# Side-chain changes in a minibinder for a Leptospira histidine triad domain protein

The target is a histidine triad domain protein from Leptospira.

Target sequence: MLNCPICESIRNREAVVQESEFWLVRKAPAQKGLDGYLYLECKRHVESWFELTPEEWADFGKGMELGVSQIASEDVRPDKLYLAAIAEKVPHLHIHIVPRYESNEKGIPHLDKALGTGFLPSP

Starting binder sequence: MIFTYKDEDFYVRIIVELPPKSGDFIVIIEETYSLDPEKREASKAFMAEVLKKMIEEAKKILSQ

All structures and outcomes here come from computation, and none has been measured in an experiment.

## Tryptophan in place of Val27, phenylalanine in place of Ile29, isoleucine in place of Leu35

These changes, when placed in the starting binder, unfavorably shift predicted binding. Binder Val27 and Ile29 pair their backbones with target Ala85 and Leu83, while binder Leu35 rests against target Pro78, Lys80 and Leu81. Large rings may crowd the paired strands, but the variant cannot be placed reliably enough to tell. The starting binder remains the template, the best design so far and the basis for the next.

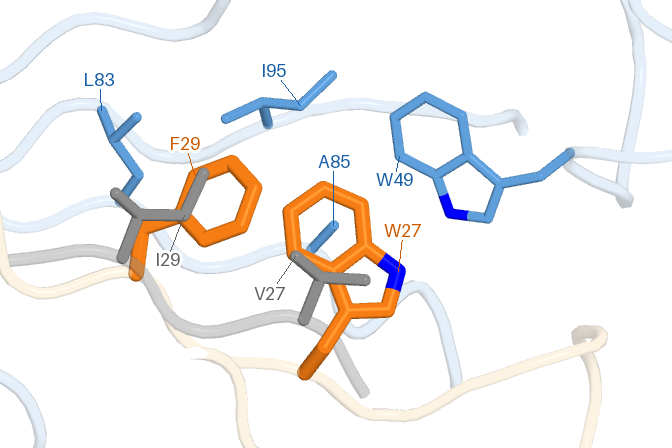
Tryptophan in place of Val27 and phenylalanine in place of Ile29 near target Trp49, Leu83 and Ala85, with old side chains gray, new ones orange and target residues blue. Here and below, any dashes link polar atoms that lie close in one sampled model; the text goes by what most predictions agree on, which may be fewer bonds.

## Leucine in place of Glu30, histidine in place of Glu31, phenylalanine in place of Arg40

Predicted binding of the target deteriorates after these changes. In the template, binder Glu30 touches target Tyr82, Glu31 bonds to the backbone of target Leu81, and Arg40 meets target Glu65. Phenylalanine removes a positive charge beside that acid, a possible cost, though no dependable model of the variant confirms it. The template stays.

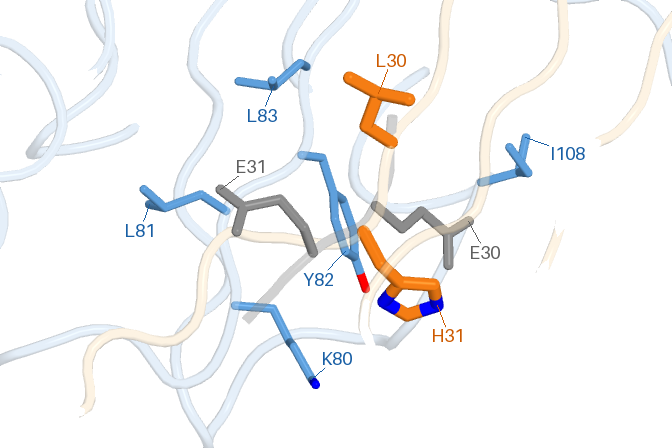
Leucine in place of Glu30 and histidine in place of Glu31, with target Lys80, Leu81, Tyr82 and Leu83.

## Tyrosine in place of Phe25

In the Tyr25 variant, the modelled interaction with the target is weakened. Binder Phe25 lies against target Trp49 and Phe50. Tyrosine adds only a hydroxyl, which suggests that this aromatic patch accommodates a polar group poorly, although the new ring's position is uncertain. Phenylalanine is kept.

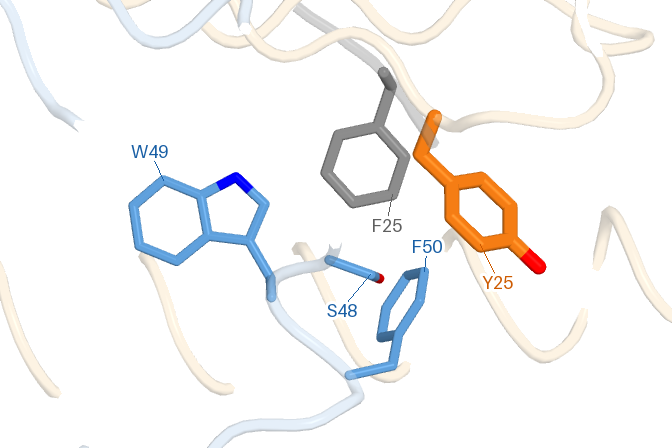
Tyrosine in place of Phe25, laid onto the template's pose beside target Ser48, Trp49 and Phe50.

## Leucine in place of Glu31

For leucine in place of Glu31, predicted binding is much higher. Glutamate offers only a backbone hydrogen bond to target Leu81. Leucine keeps that bond and adds side-chain packing against target Leu81 and Leu83. The likely explanation is that a hydrocarbon can be buried against these leucines without the cost of stripping water from a charge.

Nearby, binder Tyr33 gains contact with target Ile71 and Pro78 and a backbone bond to target Asp79. Target Glu65 loses both an unfavorable approach by binder Glu41 and a salt bridge with binder Lys44. This design becomes the template.

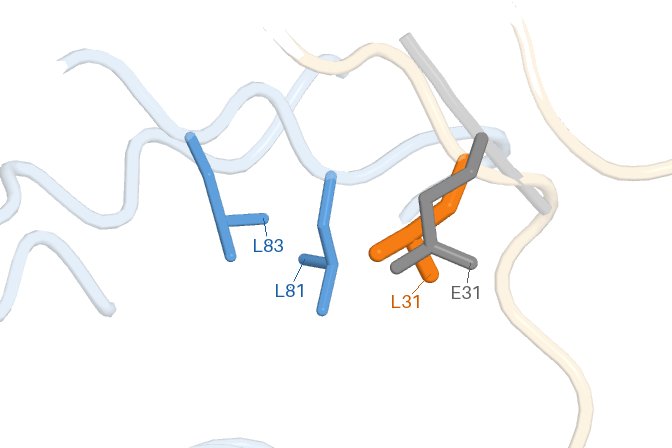
Leucine in place of Glu31, with target Leu81 and Leu83.

## Leucine in place of Ile26, alanine in place of Tyr33, leucine in place of Met47

Here is what these changes do to the binder: they sharply lower its predicted affinity. Binder Tyr33 spans target Val68, Ile71, Pro78, Lys80 and Leu81, whereas the small alanine holds no lasting contact. Binder Met47 reaches target Phe60 and Met64, but leucine only grazes the latter.

Binder Leu26 adds target Phe119 and Leu120 to its neighbors, while binder Leu31 loses its side-chain packing. The losses appear to outweigh the gains, and none of the changes is kept.

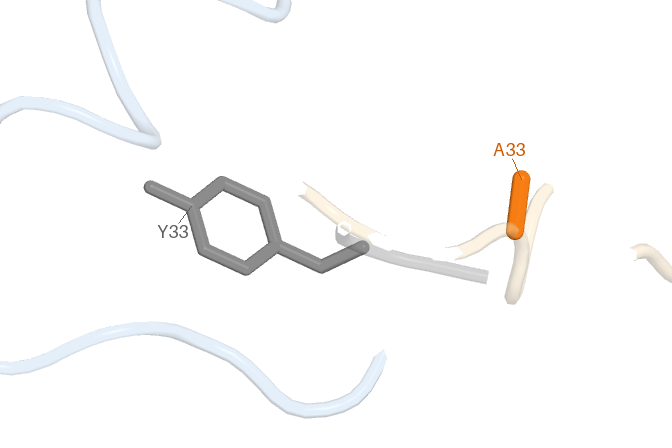
Alanine in place of Tyr33, with the old binder laid onto the new pose and no target residue near enough to draw.

## Leucine in place of Met47

The variant with Leu47 alone is predicted to bind far less tightly than the template. Leucine still meets target Met64 but no longer reaches target Phe60, perhaps because it is shorter and less pliable than methionine.

Binder Leu51 picks up the contact with target Phe60. However, binder Tyr33 parts from target Ile71, binder Arg40 loses packing on target Glu65, and binder Glu17 nears the like charge of target Glu88. The cost may therefore be spread across the interface. The template is unchanged.

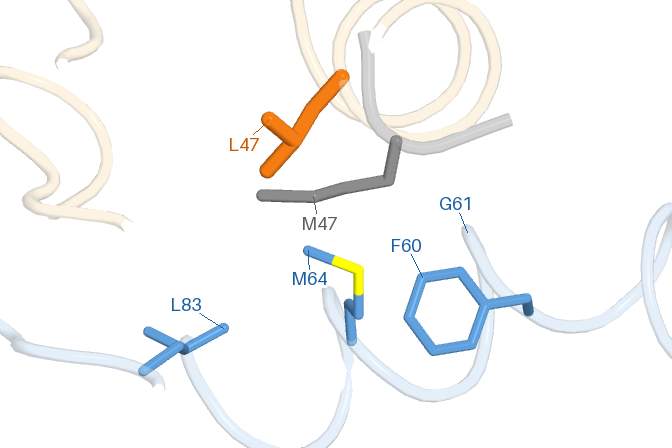
Leucine in place of Met47, with target Phe60, Gly61, Met64 and Leu83.

## Isoleucine in place of Arg13, lysine in place of Val27, histidine in place of Arg40

Placed in the template, these changes shift predicted binding very unfavorably. Binder Arg13 touches target Ile108, Val27 sits against target Trp49, and Arg40 forms a salt bridge with target Glu65. Lysine would bring charge to a nonpolar contact, and the shorter, mostly neutral histidine is unlikely to sustain the bridge. Both are conjectures, since the variant has no trustworthy placement. The design is set aside.

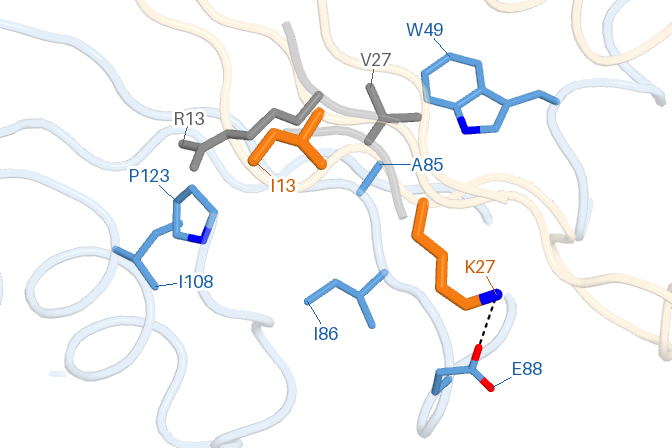
Lysine in place of Val27 and isoleucine in place of Arg13, with target Trp49, Ala85 and Ile108.

## Methionine in place of Ile15, leucine in place of Ile29, methionine in place of Tyr33

Computed binding deteriorates greatly after these changes. Binder Ile15 touches target Pro121, Ile29 pairs with target Leu83, and Tyr33 lies across the target's helix, loop and strand. A flexible methionine may be a poor substitute for that broad ring, but the new complex is too uncertain to single out a cause. The template stands.

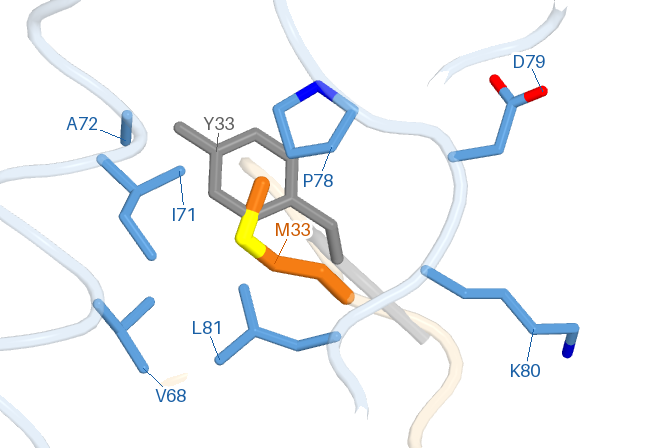
Methionine in place of Tyr33, with target Val68, Ile71, Pro78 and Leu81.

## Tyrosine in place of Ile15, serine in place of Leu31, leucine in place of Ile55

In this variant, the predicted interaction is severely weakened. Serine is probably too small and polar to reproduce the packing of binder Leu31 on target Leu81 and Leu83. The other changes reshape binder Ile15, beside target Pro121, and binder Ile55, against target Trp49, Phe50 and Trp57. The new contacts are unresolved, and nothing carries forward.

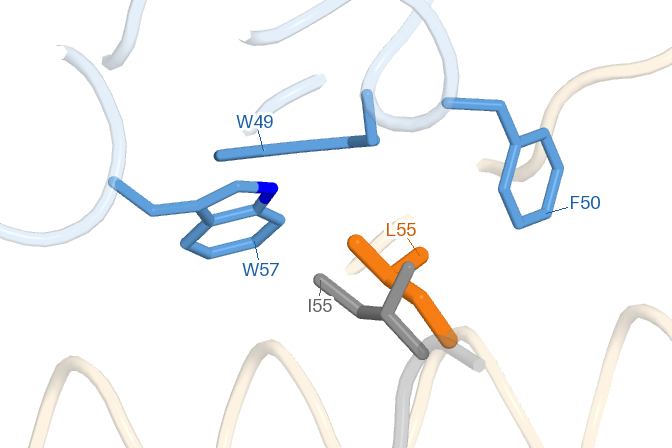
Leucine in place of Ile55, with target Trp49, Phe50 and Trp57.

## Leucine in place of Ile26, methionine in place of Leu31, glutamine in place of Lys59

For this combination, expected binding is much lower. Binder Ile26 normally meets target Ile86, Leu31 meets the target's strand leucines, and Lys59 leans on target Phe50. Both changed strand positions stay hydrophobic, so shape may matter, or the loss may lie with glutamine. Without a credible bound structure the question stays open, and the template is retained.

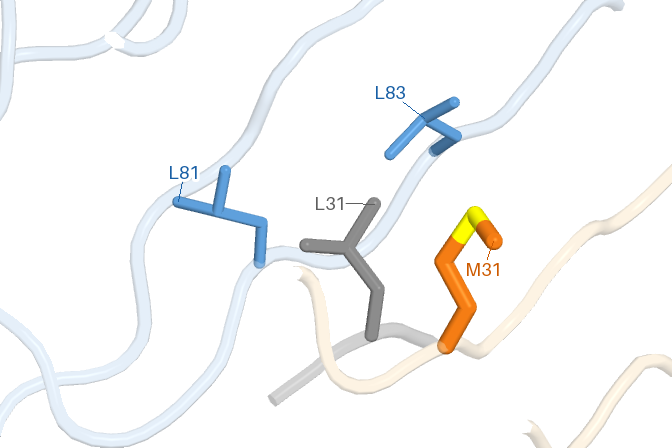
Methionine in place of Leu31, with target Leu81 and Leu83.

## Lysine in place of Thr32

The effect of lysine in place of Thr32 is to lower predicted affinity steeply. Binder Thr32 hydrogen-bonds to target Lys80, whereas lysine finds no stable partner. Losing that bond and setting a positive charge near another plausibly explains the drop. Binder Glu17 also approaches target Glu88, and a new salt bridge from binder Glu30 to target Lys80 does not compensate. Threonine stays.

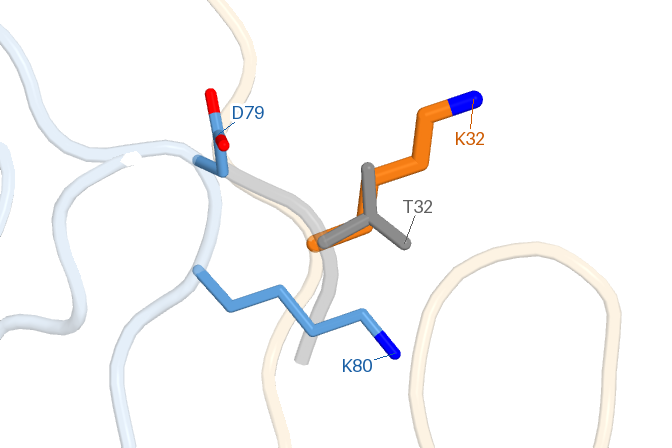
Lysine in place of Thr32, with target Asp79 and Lys80.

## Aspartate in place of Leu31, isoleucine in place of Met47, valine in place of Lys52

This variant is modelled as binding far less tightly than the template. Aspartate returns an acid to the position facing target Leu81 and Leu83. Isoleucine and valine put shorter, beta-branched side chains into the binder helix, where Met47 reaches target Phe60 and Met64 and Lys52 lies on target Trp57. Any of these could hurt, and no reliable pose separates them. All are dropped.

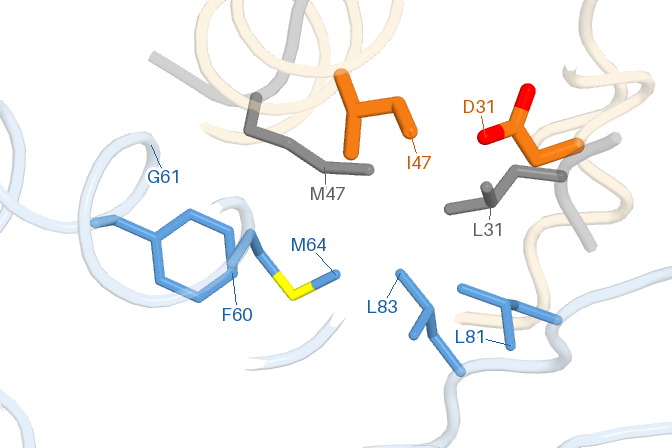
Isoleucine in place of Met47 and aspartate in place of Leu31, with target Phe60, Met64, Leu81 and Leu83.

## Aspartate in place of Thr4, methionine in place of Phe25, glutamate in place of Lys52

Introduced into the template, these changes cause a large unfavorable shift in predicted binding. Binder Thr4 has no regular partner on the target, but Phe25 meets target Phe50 and Lys52 meets target Trp57. Aromatic faces generally welcome rings and cations more than carboxylates, which may matter here, although the variant's own contacts are unknown. The template holds.

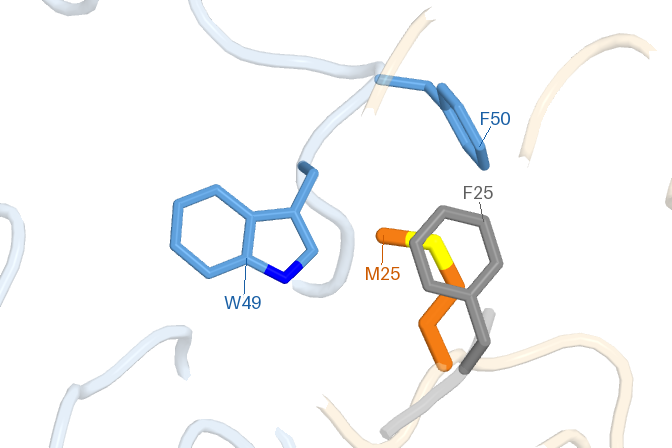
Methionine in place of Phe25, with target Trp49 and Phe50.

## Serine in place of Asp24, arginine in place of Leu31, alanine in place of Ile55

Modelled binding deteriorates sharply after these changes. Binder Asp24 touches target Ser48 and hydrogen-bonds to the backbone of target Trp49. Serine may miss that bond, arginine brings charge to the target's strand leucines, and alanine offers little surface to its aromatic patch. These readings rest on the template alone, as the variant finds no convincing position. It is not taken forward.

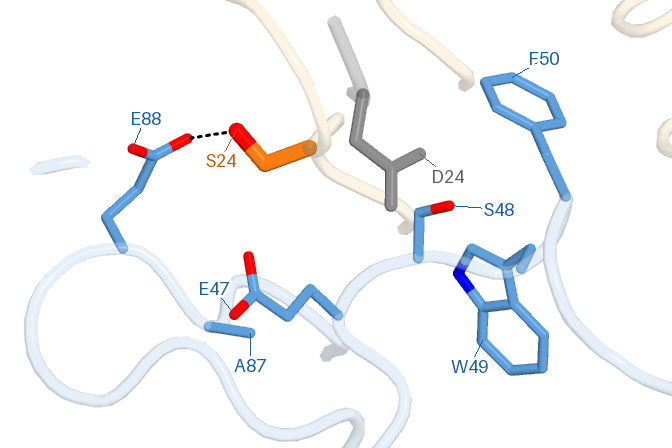
Serine in place of Asp24, with target Ser48, Trp49 and Phe50.

## Arginine in place of Ile29, phenylalanine in place of Glu30, methionine in place of Ile55

In this variant, the computed interaction is greatly weakened. Arginine puts a charge where binder Ile29 pairs with target Leu83, a plausible mismatch. Binder Glu30, against target Tyr82, and binder Ile55, on the aromatic patch, change too, and the uncertain model cannot apportion the loss. The template remains.

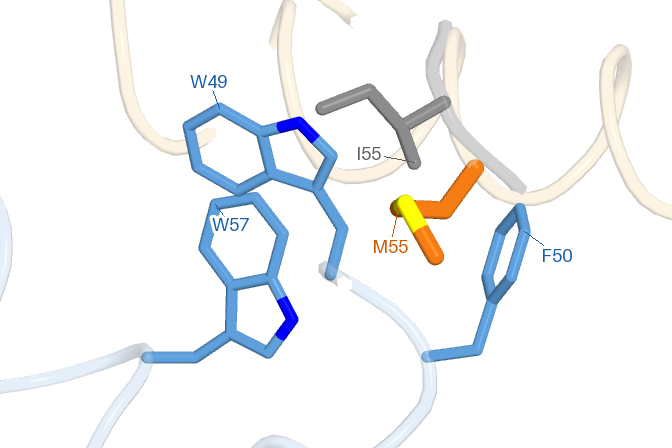
Methionine in place of Ile55, laid onto the template's pose beside target Trp49, Phe50 and Trp57.

## Tyrosine in place of Val27, isoleucine in place of Leu31, tyrosine in place of Lys44

For these changes, predicted binding is far lower. Binder Tyr27 loses valine's packing on target Trp49 and its backbone bond to target Ala85. Binder Ile31 keeps its backbone bond but packs only against target Leu83, and binder Tyr33 loses its bond to target Asp79.

Binder Tyr44 extends lysine's contacts to target Met64 and Val68, but the loosened strand pairing seems to count for more. The design is not adopted.

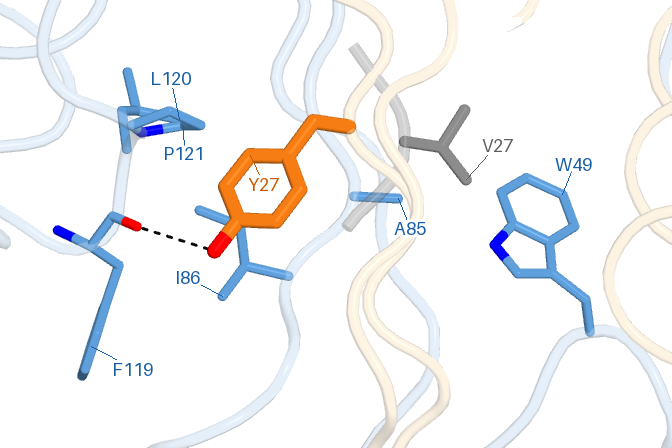
Tyrosine in place of Val27, with target Trp49, Ala85 and Ile86.

## Leucine in place of Pro19, methionine in place of Lys44, leucine in place of Met47

Here is what these changes do to the binder: they raise its predicted affinity. Binder Met44 keeps lysine's contacts with target Gly61 and Glu65 and adds target Met64, a suitably nonpolar partner. Binder Leu47 again meets target Met64 without reaching Phe60, and binder position 19 has no persistent contact before or after. Elsewhere, binder Phe25 regains target Trp49, and binder Glu30 forms a salt bridge with target Lys80.

Since Leu47 alone is strongly unfavorable, one or both of its companions apparently offset it. Met44, a helical turn away, is a natural candidate, but an indirect effect of Leu19 cannot be excluded. All three carry forward.

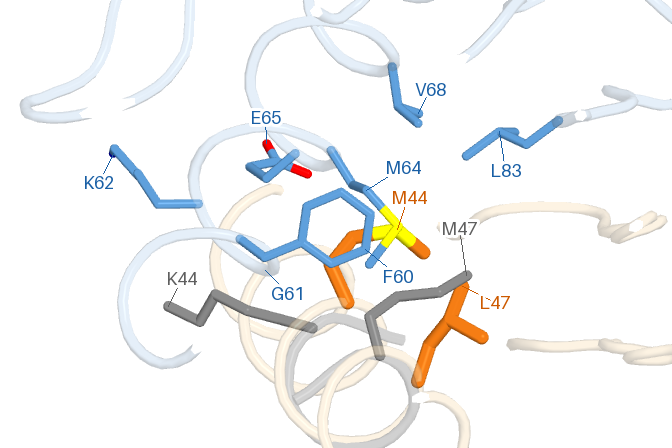
Methionine in place of Lys44 and leucine in place of Met47, with target Phe60, Gly61, Met64 and Glu65.

## The resulting binder

This last design, carrying Leu19, Leu31, Met44 and Leu47, is the best overall. Its interface is modelled with confidence, and its predicted binding is far stronger than that of the starting binder.

Final binder sequence: MIFTYKDEDFYVRIIVELLPKSGDFIVIIELTYSLDPEKREASMAFLAEVLKKMIEEAKKILSQ

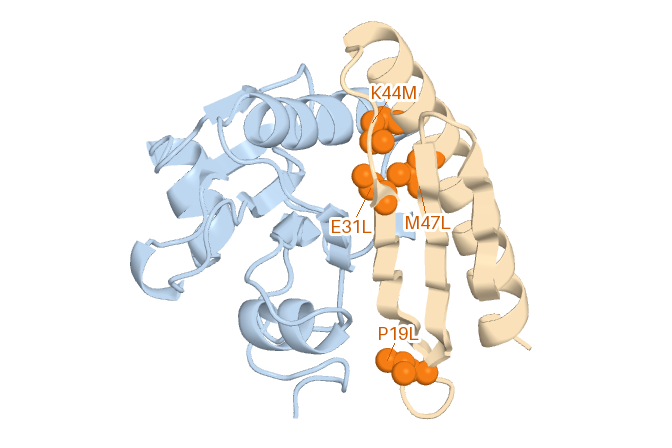
The whole final complex, with the target pale blue, the binder pale orange and side chains that differ from the start as orange spheres.

## What the target wants from a binder

The predictions favor a binder strand whose residues 27, 29 and 31 pair with the backbones of target Ala85, Leu83 and Leu81 and carry aliphatic side chains: valine, isoleucine and leucine. Leucine at 31 is the only gain traced to a single change. Between these positions, polar residues suit target Lys80, with glutamate at binder position 30 and threonine, rather than lysine, at 32.

Around the strand, the favored design sets binder Phe25 and Ile55 against the aromatic patch of target Trp49, Phe50 and Trp57, and binder Tyr33 between target Val68, Pro78 and Leu81. The binder helix offers Arg40 to target Glu65, and the nonpolar Met44 and Leu47 to target Met64.

The predictions argue against tyrosine at binder position 25 and against Leu47 without its accompanying changes. Charges at 27, 29 or 31, rings at 27 or 29, and loss of the ring at 33 also look best avoided, though most of that evidence comes from designs with several changes at once.